# Fitting a minibinder to a putative pterin-4-alpha-carbinolamine dehydratase

The site on this putative pterin-4-alpha-carbinolamine dehydratase posed a mixed chemical problem. Exposed phenylalanines and methionines lay along a helix that also carried polar and charged side chains, so the 80-residue binder had to cover greasy surface while accommodating the groups beside it.

Target sequence: MLCSCMGLAKLSDEQIQTALQDLEGWSVVDGKLHKEFQFSDFNEAFGFMARASMHIEKMNHHPEWFNVYNKLVVDLMTHDASGITENDTNLAKILNSL

Starting binder: SLEDFHLSAEEFLRAMNRVIDQQQGISERMLKALKEVAEEFAEELEKQGGVKDEESAEKFSDRLLKRFEEVYKEYKDELQ

The two are predicted to dock like this:
């Protein structure tokens, strides 16, 4: 328990494909989990990001995301692991539940 | 959404400011109004010592988002 690397192990391609079975709309693009969210207007996109940000802050695991009005593009990866980890798949599950 | 709210006031305000500060195309008045809502709700959390059960967290989140929607409706003509 002296190592602070918990939960940062890079997932294998097989583990990622298994996780994707439960991650509707997510795919792997350039080594990252990728999903584009479309909302009805600015307010719906903003509300989604506000709810998501509370989870992101609690997890201390921040996505790469880009928002323009009612569109949100999200990419997830763990820089310290140089790949996709369980932190990324767990956040993807949370984002799909919001 | 039942589990999306177990935060201290400090964590909540950091999360809200991060989302608000990254918005492009909103007026300075709208930005200020959104931040005032976030600060008001952070003060509520501070008085309660946070939100620690799922029902209270959901109700808090619903009220917050309704207030954000009211700001949006008031200022949407100032979006750029």
């Amino acid at each position: 328990m002296l190592c602070s690397c918990m939960g940062l192990a890079k997932l294998s391609d097989e583990q990622i494909q298994t996780a994707l079975q439960d991650l509707e709309g997510w795919s792997v693009v350039d080594g990252k989990l990728h999903k584009e969210f479309q909302f009805s207007d600015f307010n719906e996109a903003f509300g989604f990001m506000a709810r998501a940000s509370m989870h992101i802050e609690k997890m201390n695991h921040h996505p790469e995301w880009f928002n323009v009005y009612n569109k949100l593009v999200v990419d997830l990866m763990t820089h310290d692991a140089s790949g996709i980890t369980e932190n990324d798949t767990n956040l993807a599950k949370i984002l799909n539940s919001l | 959404s039942l589990e999306d709210f177990h935060l201290s006031a400090e964590e909540f305000l950091r999360a809200m400011n991060r989302v608000i500060d990254q918005q492009q195309g909103i007026s300075e008045r709208m930005l200020k109004a959104l931040k005032e809502v976030a600060e008001e709700f952070a003060e509520e959390l501070e008085k309660q010592g946070g939100v620690k059960d799922e029902e209270s967290a959901e109700k808090f989140s619903d009220r917050l988002l309704k207030r954000f929607e009211e700001v949006y409706k008031e200022y949407k003509d100032e979006l750029q």

All structures and binding changes here came from a model's prediction of each variant's interface, and none was measured. Each candidate was built on the best design so far, the baseline, and compared with it.

## Phe5 to Leu and Glu69 to Asp

Should the binder carry Phe5 to Leu and Glu69 to Asp, its affinity was predicted to fall. In the N-terminal loop, Phe5 had rested on the target's Met54, whereas leucine met the target's Lys58. In helix 3, Asp69 added a hydrogen bond to an existing contact with the target's Asn43. Neither edit was isolated, and both were dropped.

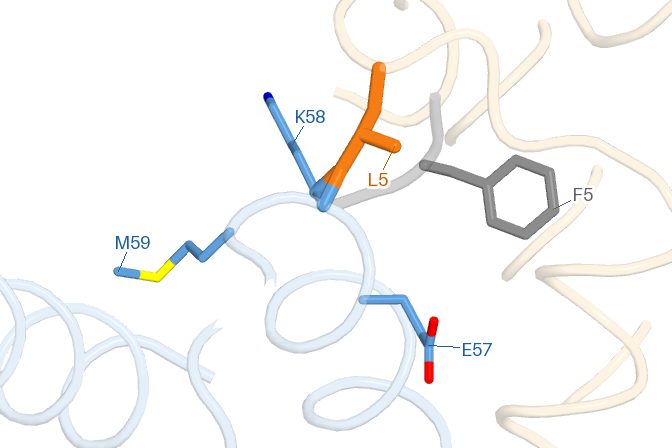
Phe5 to Leu near the target's Glu57, Lys58 and Met59, with the old binder overlaid on the new pose (old side chain gray, new orange, target blue). Throughout, dashed lines are the polar contacts of just the one model drawn; the text counts only contacts that most of the models share.

## Met16 to Gln

The model suggested that Met16 to Gln left affinity higher than before. This helix 1 methionine had lain against the target's Ala50 and Met54. Glutamine still touched Ala50 and hydrogen-bonded to its backbone and to the target's Ser53. Satisfying those polar groups probably outweighed the lost Met54 contacts of binder residues 5 and 16, and a lost backbone bond from the binder's Ala15 to Ser53. This became the baseline.

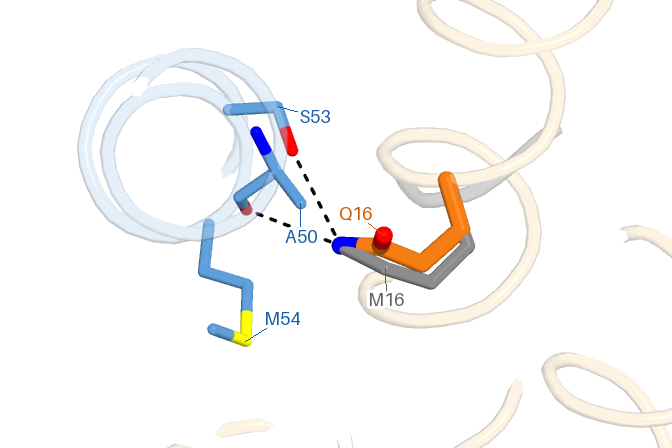
Met16 to Gln beside the target's Ala50, Ser53 and Met54.

## Arg14 to His and Glu69 to Asp

For Arg14 to His with Glu69 to Asp, predicted binding was far lower. Arg14, in helix 1, had formed a salt bridge with the target's Glu57, while the shorter, mostly neutral histidine made no lasting contact. Asp69 again hydrogen-bonded to the target's Asn43. The missing bridge was a plausible cause, though untested alone.

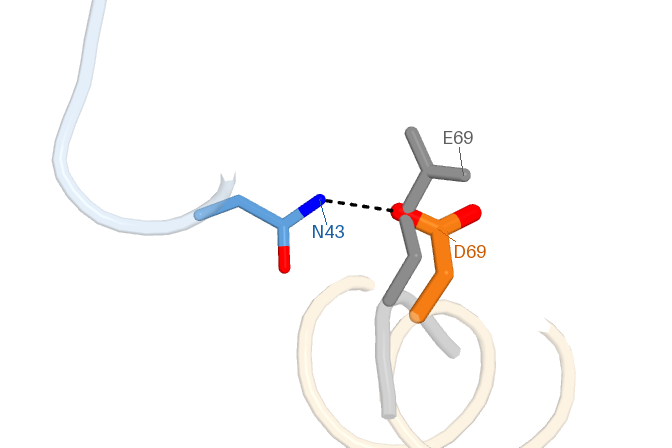
Glu69 to Asp beside the target's Asn43.

## Leu65 to Thr and Phe68 to Tyr

With Leu65 to Thr and Phe68 to Tyr, both in helix 3, affinity was expected to fall sharply. Threonine kept leucine's contact with the target's Gly47 but not Arg51. Tyrosine covered the target's Phe46 and Ala50 as phenylalanine had, while the binder's Leu79 left the target's Phe42. Both edits added hydroxyls, perhaps costly to bury against this largely nonpolar patch.

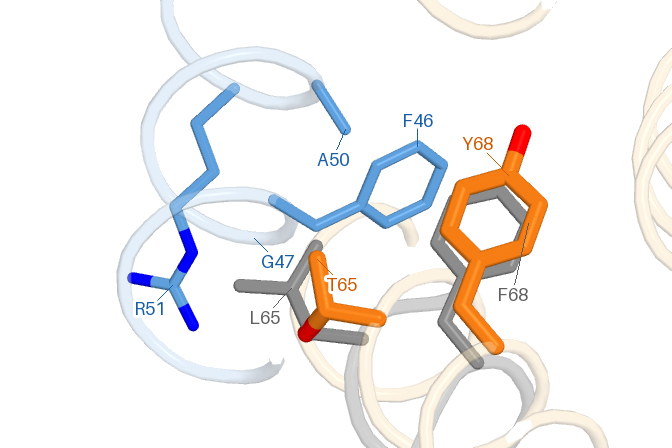
Leu65 to Thr and Phe68 to Tyr against the target's Phe46, Gly47, Ala50 and Arg51.

## Leu7 to Ile

The model suggested that Leu7 to Ile lowered affinity. Either side chain reached from the N-terminal loop to the target's Met54, so the contacts did not explain the loss. Leucine stayed.

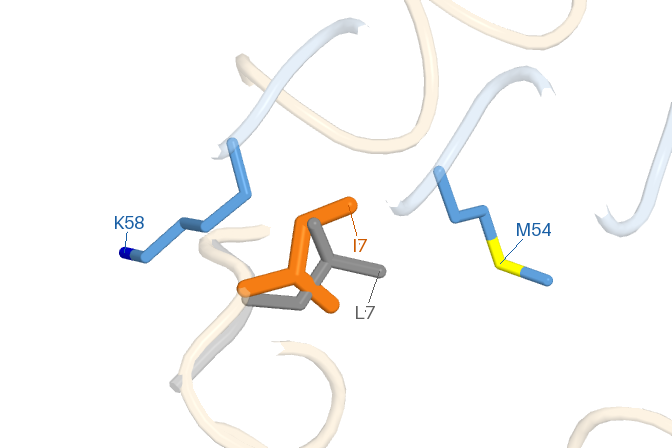
Leu7 to Ile near the target's Met54 and Lys58.

## Glu11 to Phe

For Glu11 to Phe, computed binding was much lower. The helix 1 glutamate had lain against the target's Glu57 and formed a salt bridge with its Lys58. With phenylalanine, the binder could not be placed reliably. Exchanging an acid for a bulky ring probably suited this charged patch poorly.

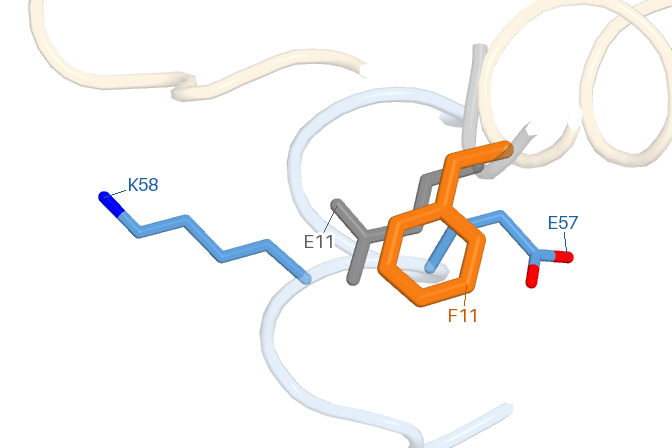
Glu11 to Phe near the target's Glu57 and Lys58.

## Ile20 to Leu and Gln80 to Phe

Should the binder carry Ile20 to Leu and Gln80 to Phe, its predicted affinity would drop steeply. Helix 1 position 20 still touched the target's Phe46, and the C-terminal residue had no persistent partner before or after. The binder's Phe5 even gained the target's His55. These contacts left the drop unexplained.

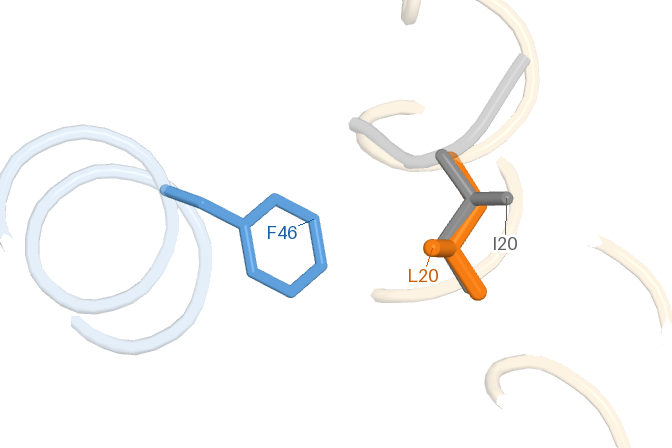
Ile20 to Leu against the target's Phe46.

## Gly25 to Gln and Ala57 to Leu

The model suggested that Gly25 to Gln with Ala57 to Leu raised affinity. Neither small residue had engaged the target consistently. From the loop after helix 1, Gln25 now lay against the target's Phe42 and Tyr69 and hydrogen-bonded to its Asn67. In helix 3, Leu57 reached the target's Met54, and the binder's Asp62 gained a salt bridge to the target's Arg51. The longer side chains seemed to extend the interface, though their shares could not be separated. Both entered the baseline.

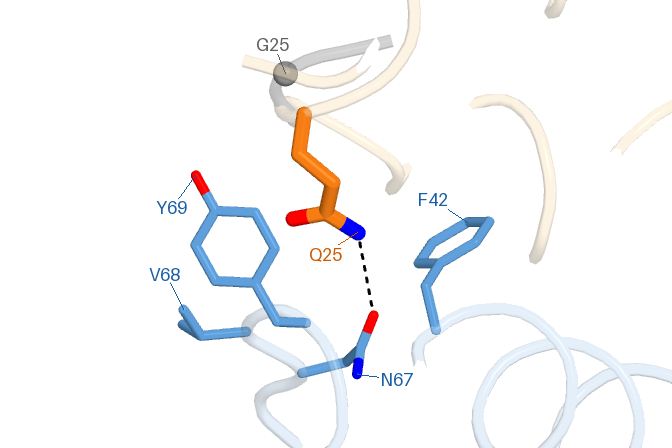
Gly25 to Gln beside the target's Phe42, Asn67, Val68 and Tyr69.

## Glu11 to Arg

For Glu11 to Arg, predicted binding was far lower. In this baseline, Glu11 touched the target's Glu57 without a steady bridge to Lys58. Arginine might have paired with Glu57, yet no dependable binding arrangement emerged. Repulsion from the target's Lys58 was one possible reason.

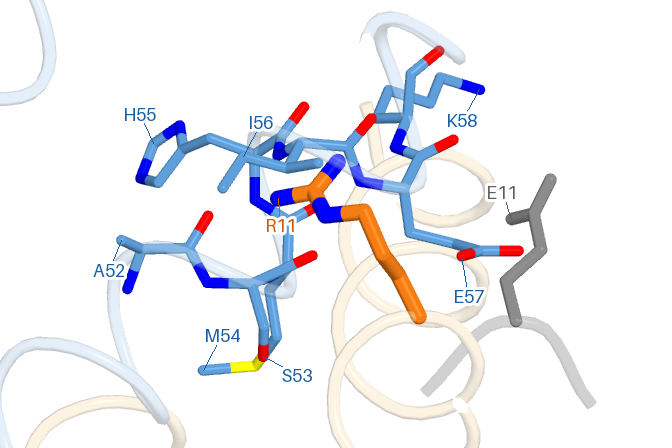
Glu11 to Arg, overlaid on the earlier pose, along the target's helix from Ala52 to Lys58.

## Leu7 to Ile and Leu57 to Met

With Leu7 to Ile and Leu57 to Met, affinity was predicted to hold roughly steady. Both positions still touched the target's Met54, and Ile7 added its Lys58, while the binder's Asp62 lost its salt bridge. Isoleucine's earlier penalty may have been offset, or may have depended on its surroundings. The baseline stood.

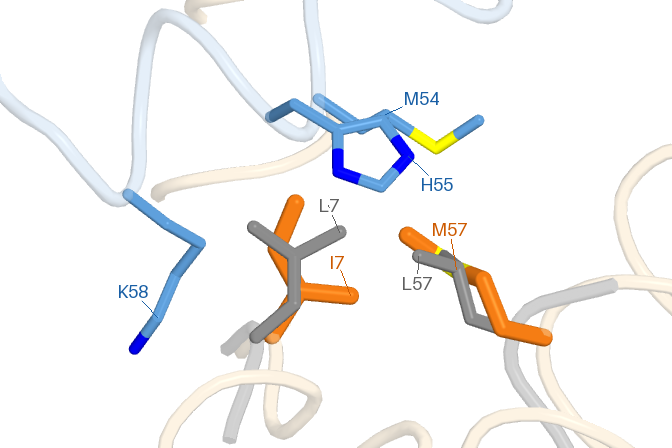
Leu7 to Ile and Leu57 to Met around the target's Met54, His55 and Lys58.

## Gln23 to Phe and Gln80 to Arg

The model suggested that Gln23 to Phe with Gln80 to Arg reduced affinity. Just beyond helix 1, Phe23 kept glutamine's contacts with the target's Phe42 and Phe46 and added Met49 and Asn67, while the binder's Gln22 settled against the target's Trp65. Arg80, however, lost the backbone hydrogen bond that Gln80 made to the target's Tyr69 in this baseline. Either edit could have been responsible.

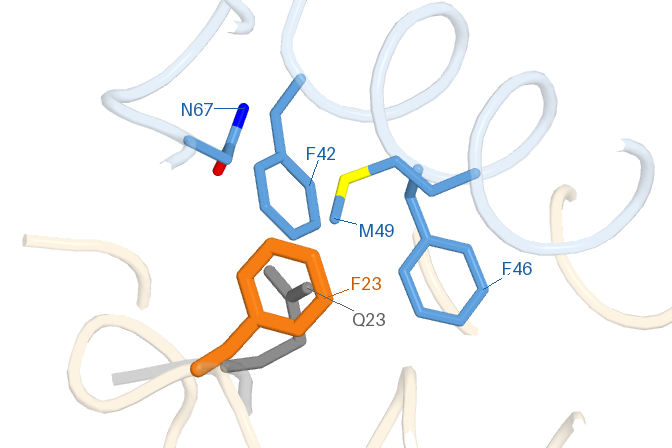
Gln23 to Phe among the target's Phe42, Phe46, Met49 and Asn67.

## Glu11 to Asn and Tyr72 to Trp

For Glu11 to Asn with Tyr72 to Trp, modelled binding was much lower. Glu11 had adjoined the target's Glu57, and Tyr72, in helix 3, its Phe42 and Asn43. The candidate's placement was too uncertain to read new contacts. Removing the acid might have sufficed, but the larger indole could also have crowded the interface.

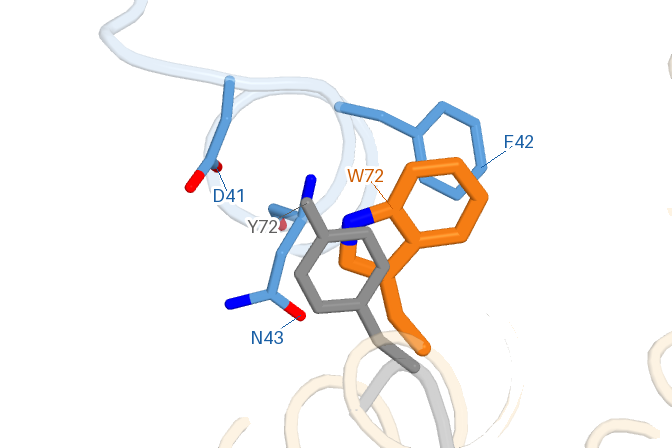
Tyr72 to Trp, overlaid on the earlier pose, near the target's Asp41, Phe42 and Asn43.

## Gln22 to Leu

Should the binder carry Gln22 to Leu, its affinity was expected to stay about level. At the end of helix 1, a hydrogen bond to the target's Trp65 gave way to nonpolar contact with the same residue. Tryptophan offers both kinds of interaction, and the trade looked even. Glutamine stayed.

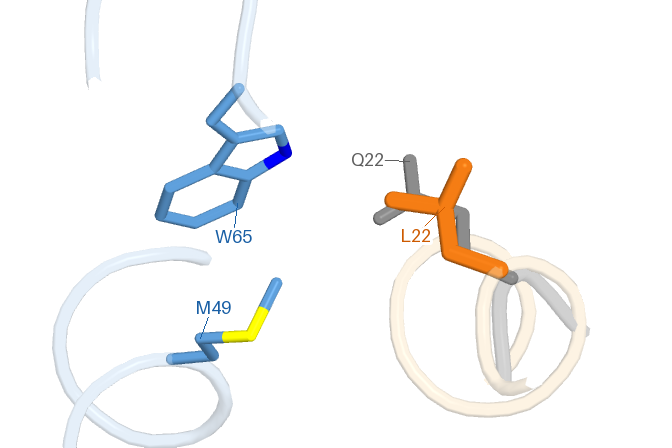
Gln22 to Leu near the target's Met49 and Trp65.

## Ser61 to Asn

The model suggested that Ser61 to Asn left affinity about where it was. The helix 3 serine had only grazed the target's Arg51 and Met54, and asparagine met both more fully. However, the binder's Leu57 lost Met54 and its Asp62 lost Arg51, perhaps cancelling the gain. The edit was not kept.

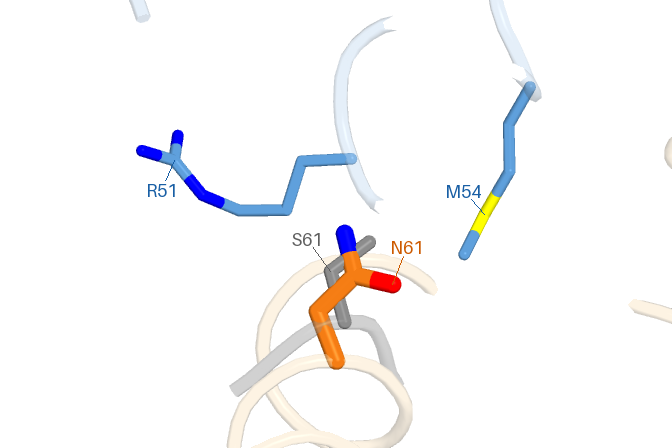
Ser61 to Asn beside the target's Arg51 and Met54.

## Phe5 to Leu and Leu7 to Arg

For Phe5 to Leu with Leu7 to Arg, predicted binding was far lower. These loop residues had covered the target's Lys58 and Met54, respectively, and the edited binder had no trustworthy placement. A positive charge on methionine, close to lysine, was plausibly unfavorable, although Leu5 may have contributed.

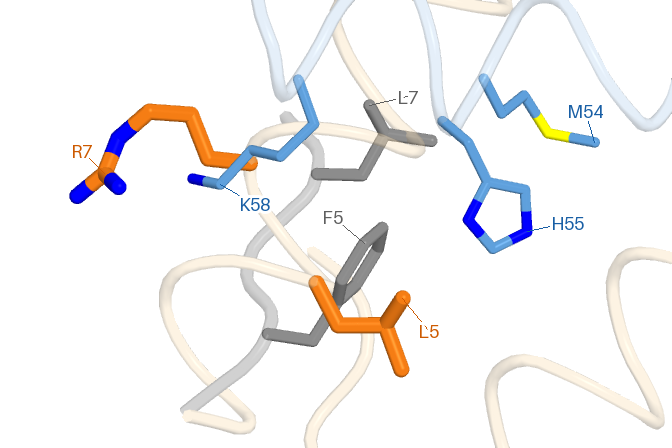
Phe5 to Leu and Leu7 to Arg, overlaid on the earlier pose, near the target's Met54, His55 and Lys58.

## Glu11 to Lys

With Glu11 to Lys, affinity was predicted to fall sharply. Glutamate had sat against the target's Glu57, and lysine left the docking uncertain. Aromatic, neutral and basic replacements had all removed the negative charge, suggesting that it mattered near the target's Lys58 even without a persistent salt bridge.

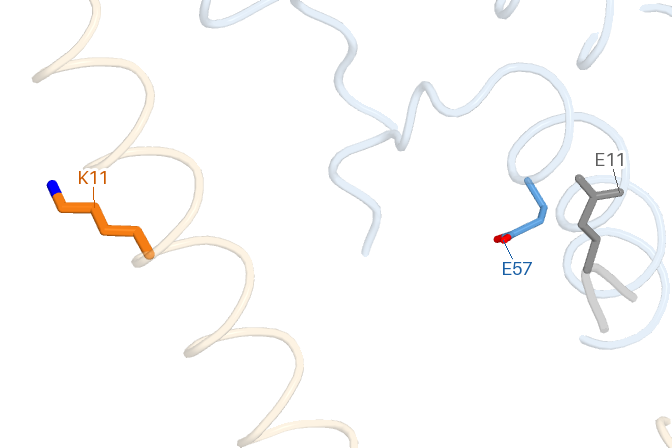
Glu11 to Lys, overlaid on the earlier pose, beside the target's Glu57.

## Arg14 to Lys and Asp62 to Glu

The model suggested that Arg14 to Lys with Asp62 to Glu left affinity essentially unchanged. Lysine preserved the salt bridge to the target's Glu57, as histidine had not. Glu62, in helix 3, lost the bridge to the target's Arg51, which again appeared dispensable. Neither edit was adopted.

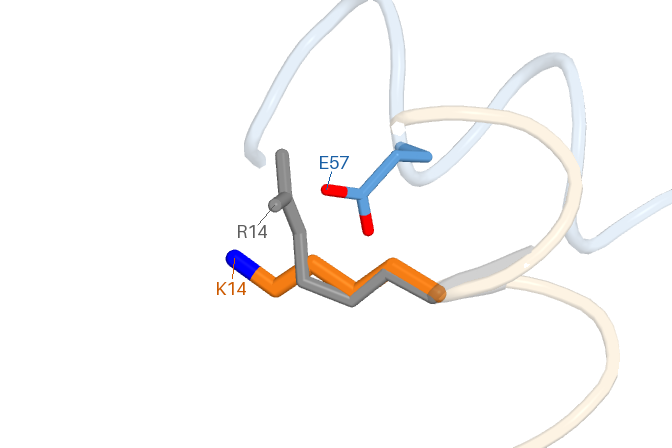
Arg14 to Lys beside the target's Glu57.

## The final design and the target's preferences

The best design carried Met16 to Gln, Gly25 to Gln and Ala57 to Leu. It was predicted to bind far better than the starting binder, with a confidently modelled interface.

Final binder: SLEDFHLSAEEFLRAQNRVIDQQQQISERMLKALKEVAEEFAEELEKQGGVKDEESLEKFSDRLLKRFEEVYKEYKDELQ

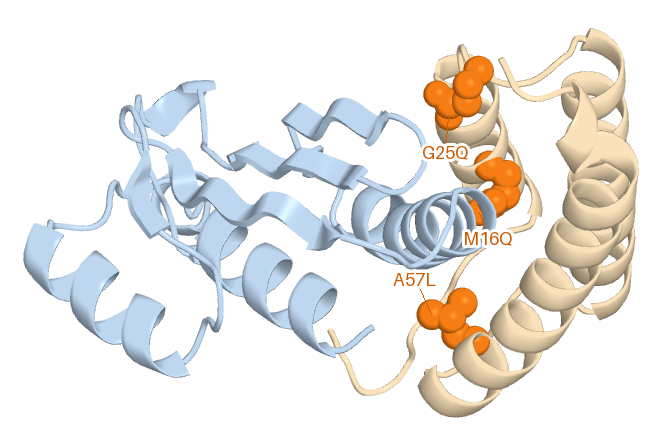
The final complex, with the target pale blue, the binder pale orange and the side chains changed from the start as orange spheres.

The predictions favored nonpolar cover for the target's Phe42, Phe46 and Met54, supplied largely by the binder's Leu7, Phe12, Val19, Ile20, Ile26, Met30, Leu34, Phe68 and Tyr72. Beside that surface, they favored a hydrogen-bonding glutamine at binder position 16, facing the target's Ala50 backbone and Ser53. As a pair, Gln25 reaching the target's Asn67 and Leu57 reaching its Met54 were also preferred.

At the charged end of the site, the predictions favored glutamate at binder position 11 and, less conclusively, arginine or lysine at 14, opposite the target's Glu57. Binder positions 22, 61 and 62 tolerated the alternatives tried. The clearest thing to avoid was replacing Glu11. Paired edits also argued against a positive charge at binder position 7 and hydroxyls at 65 and 68.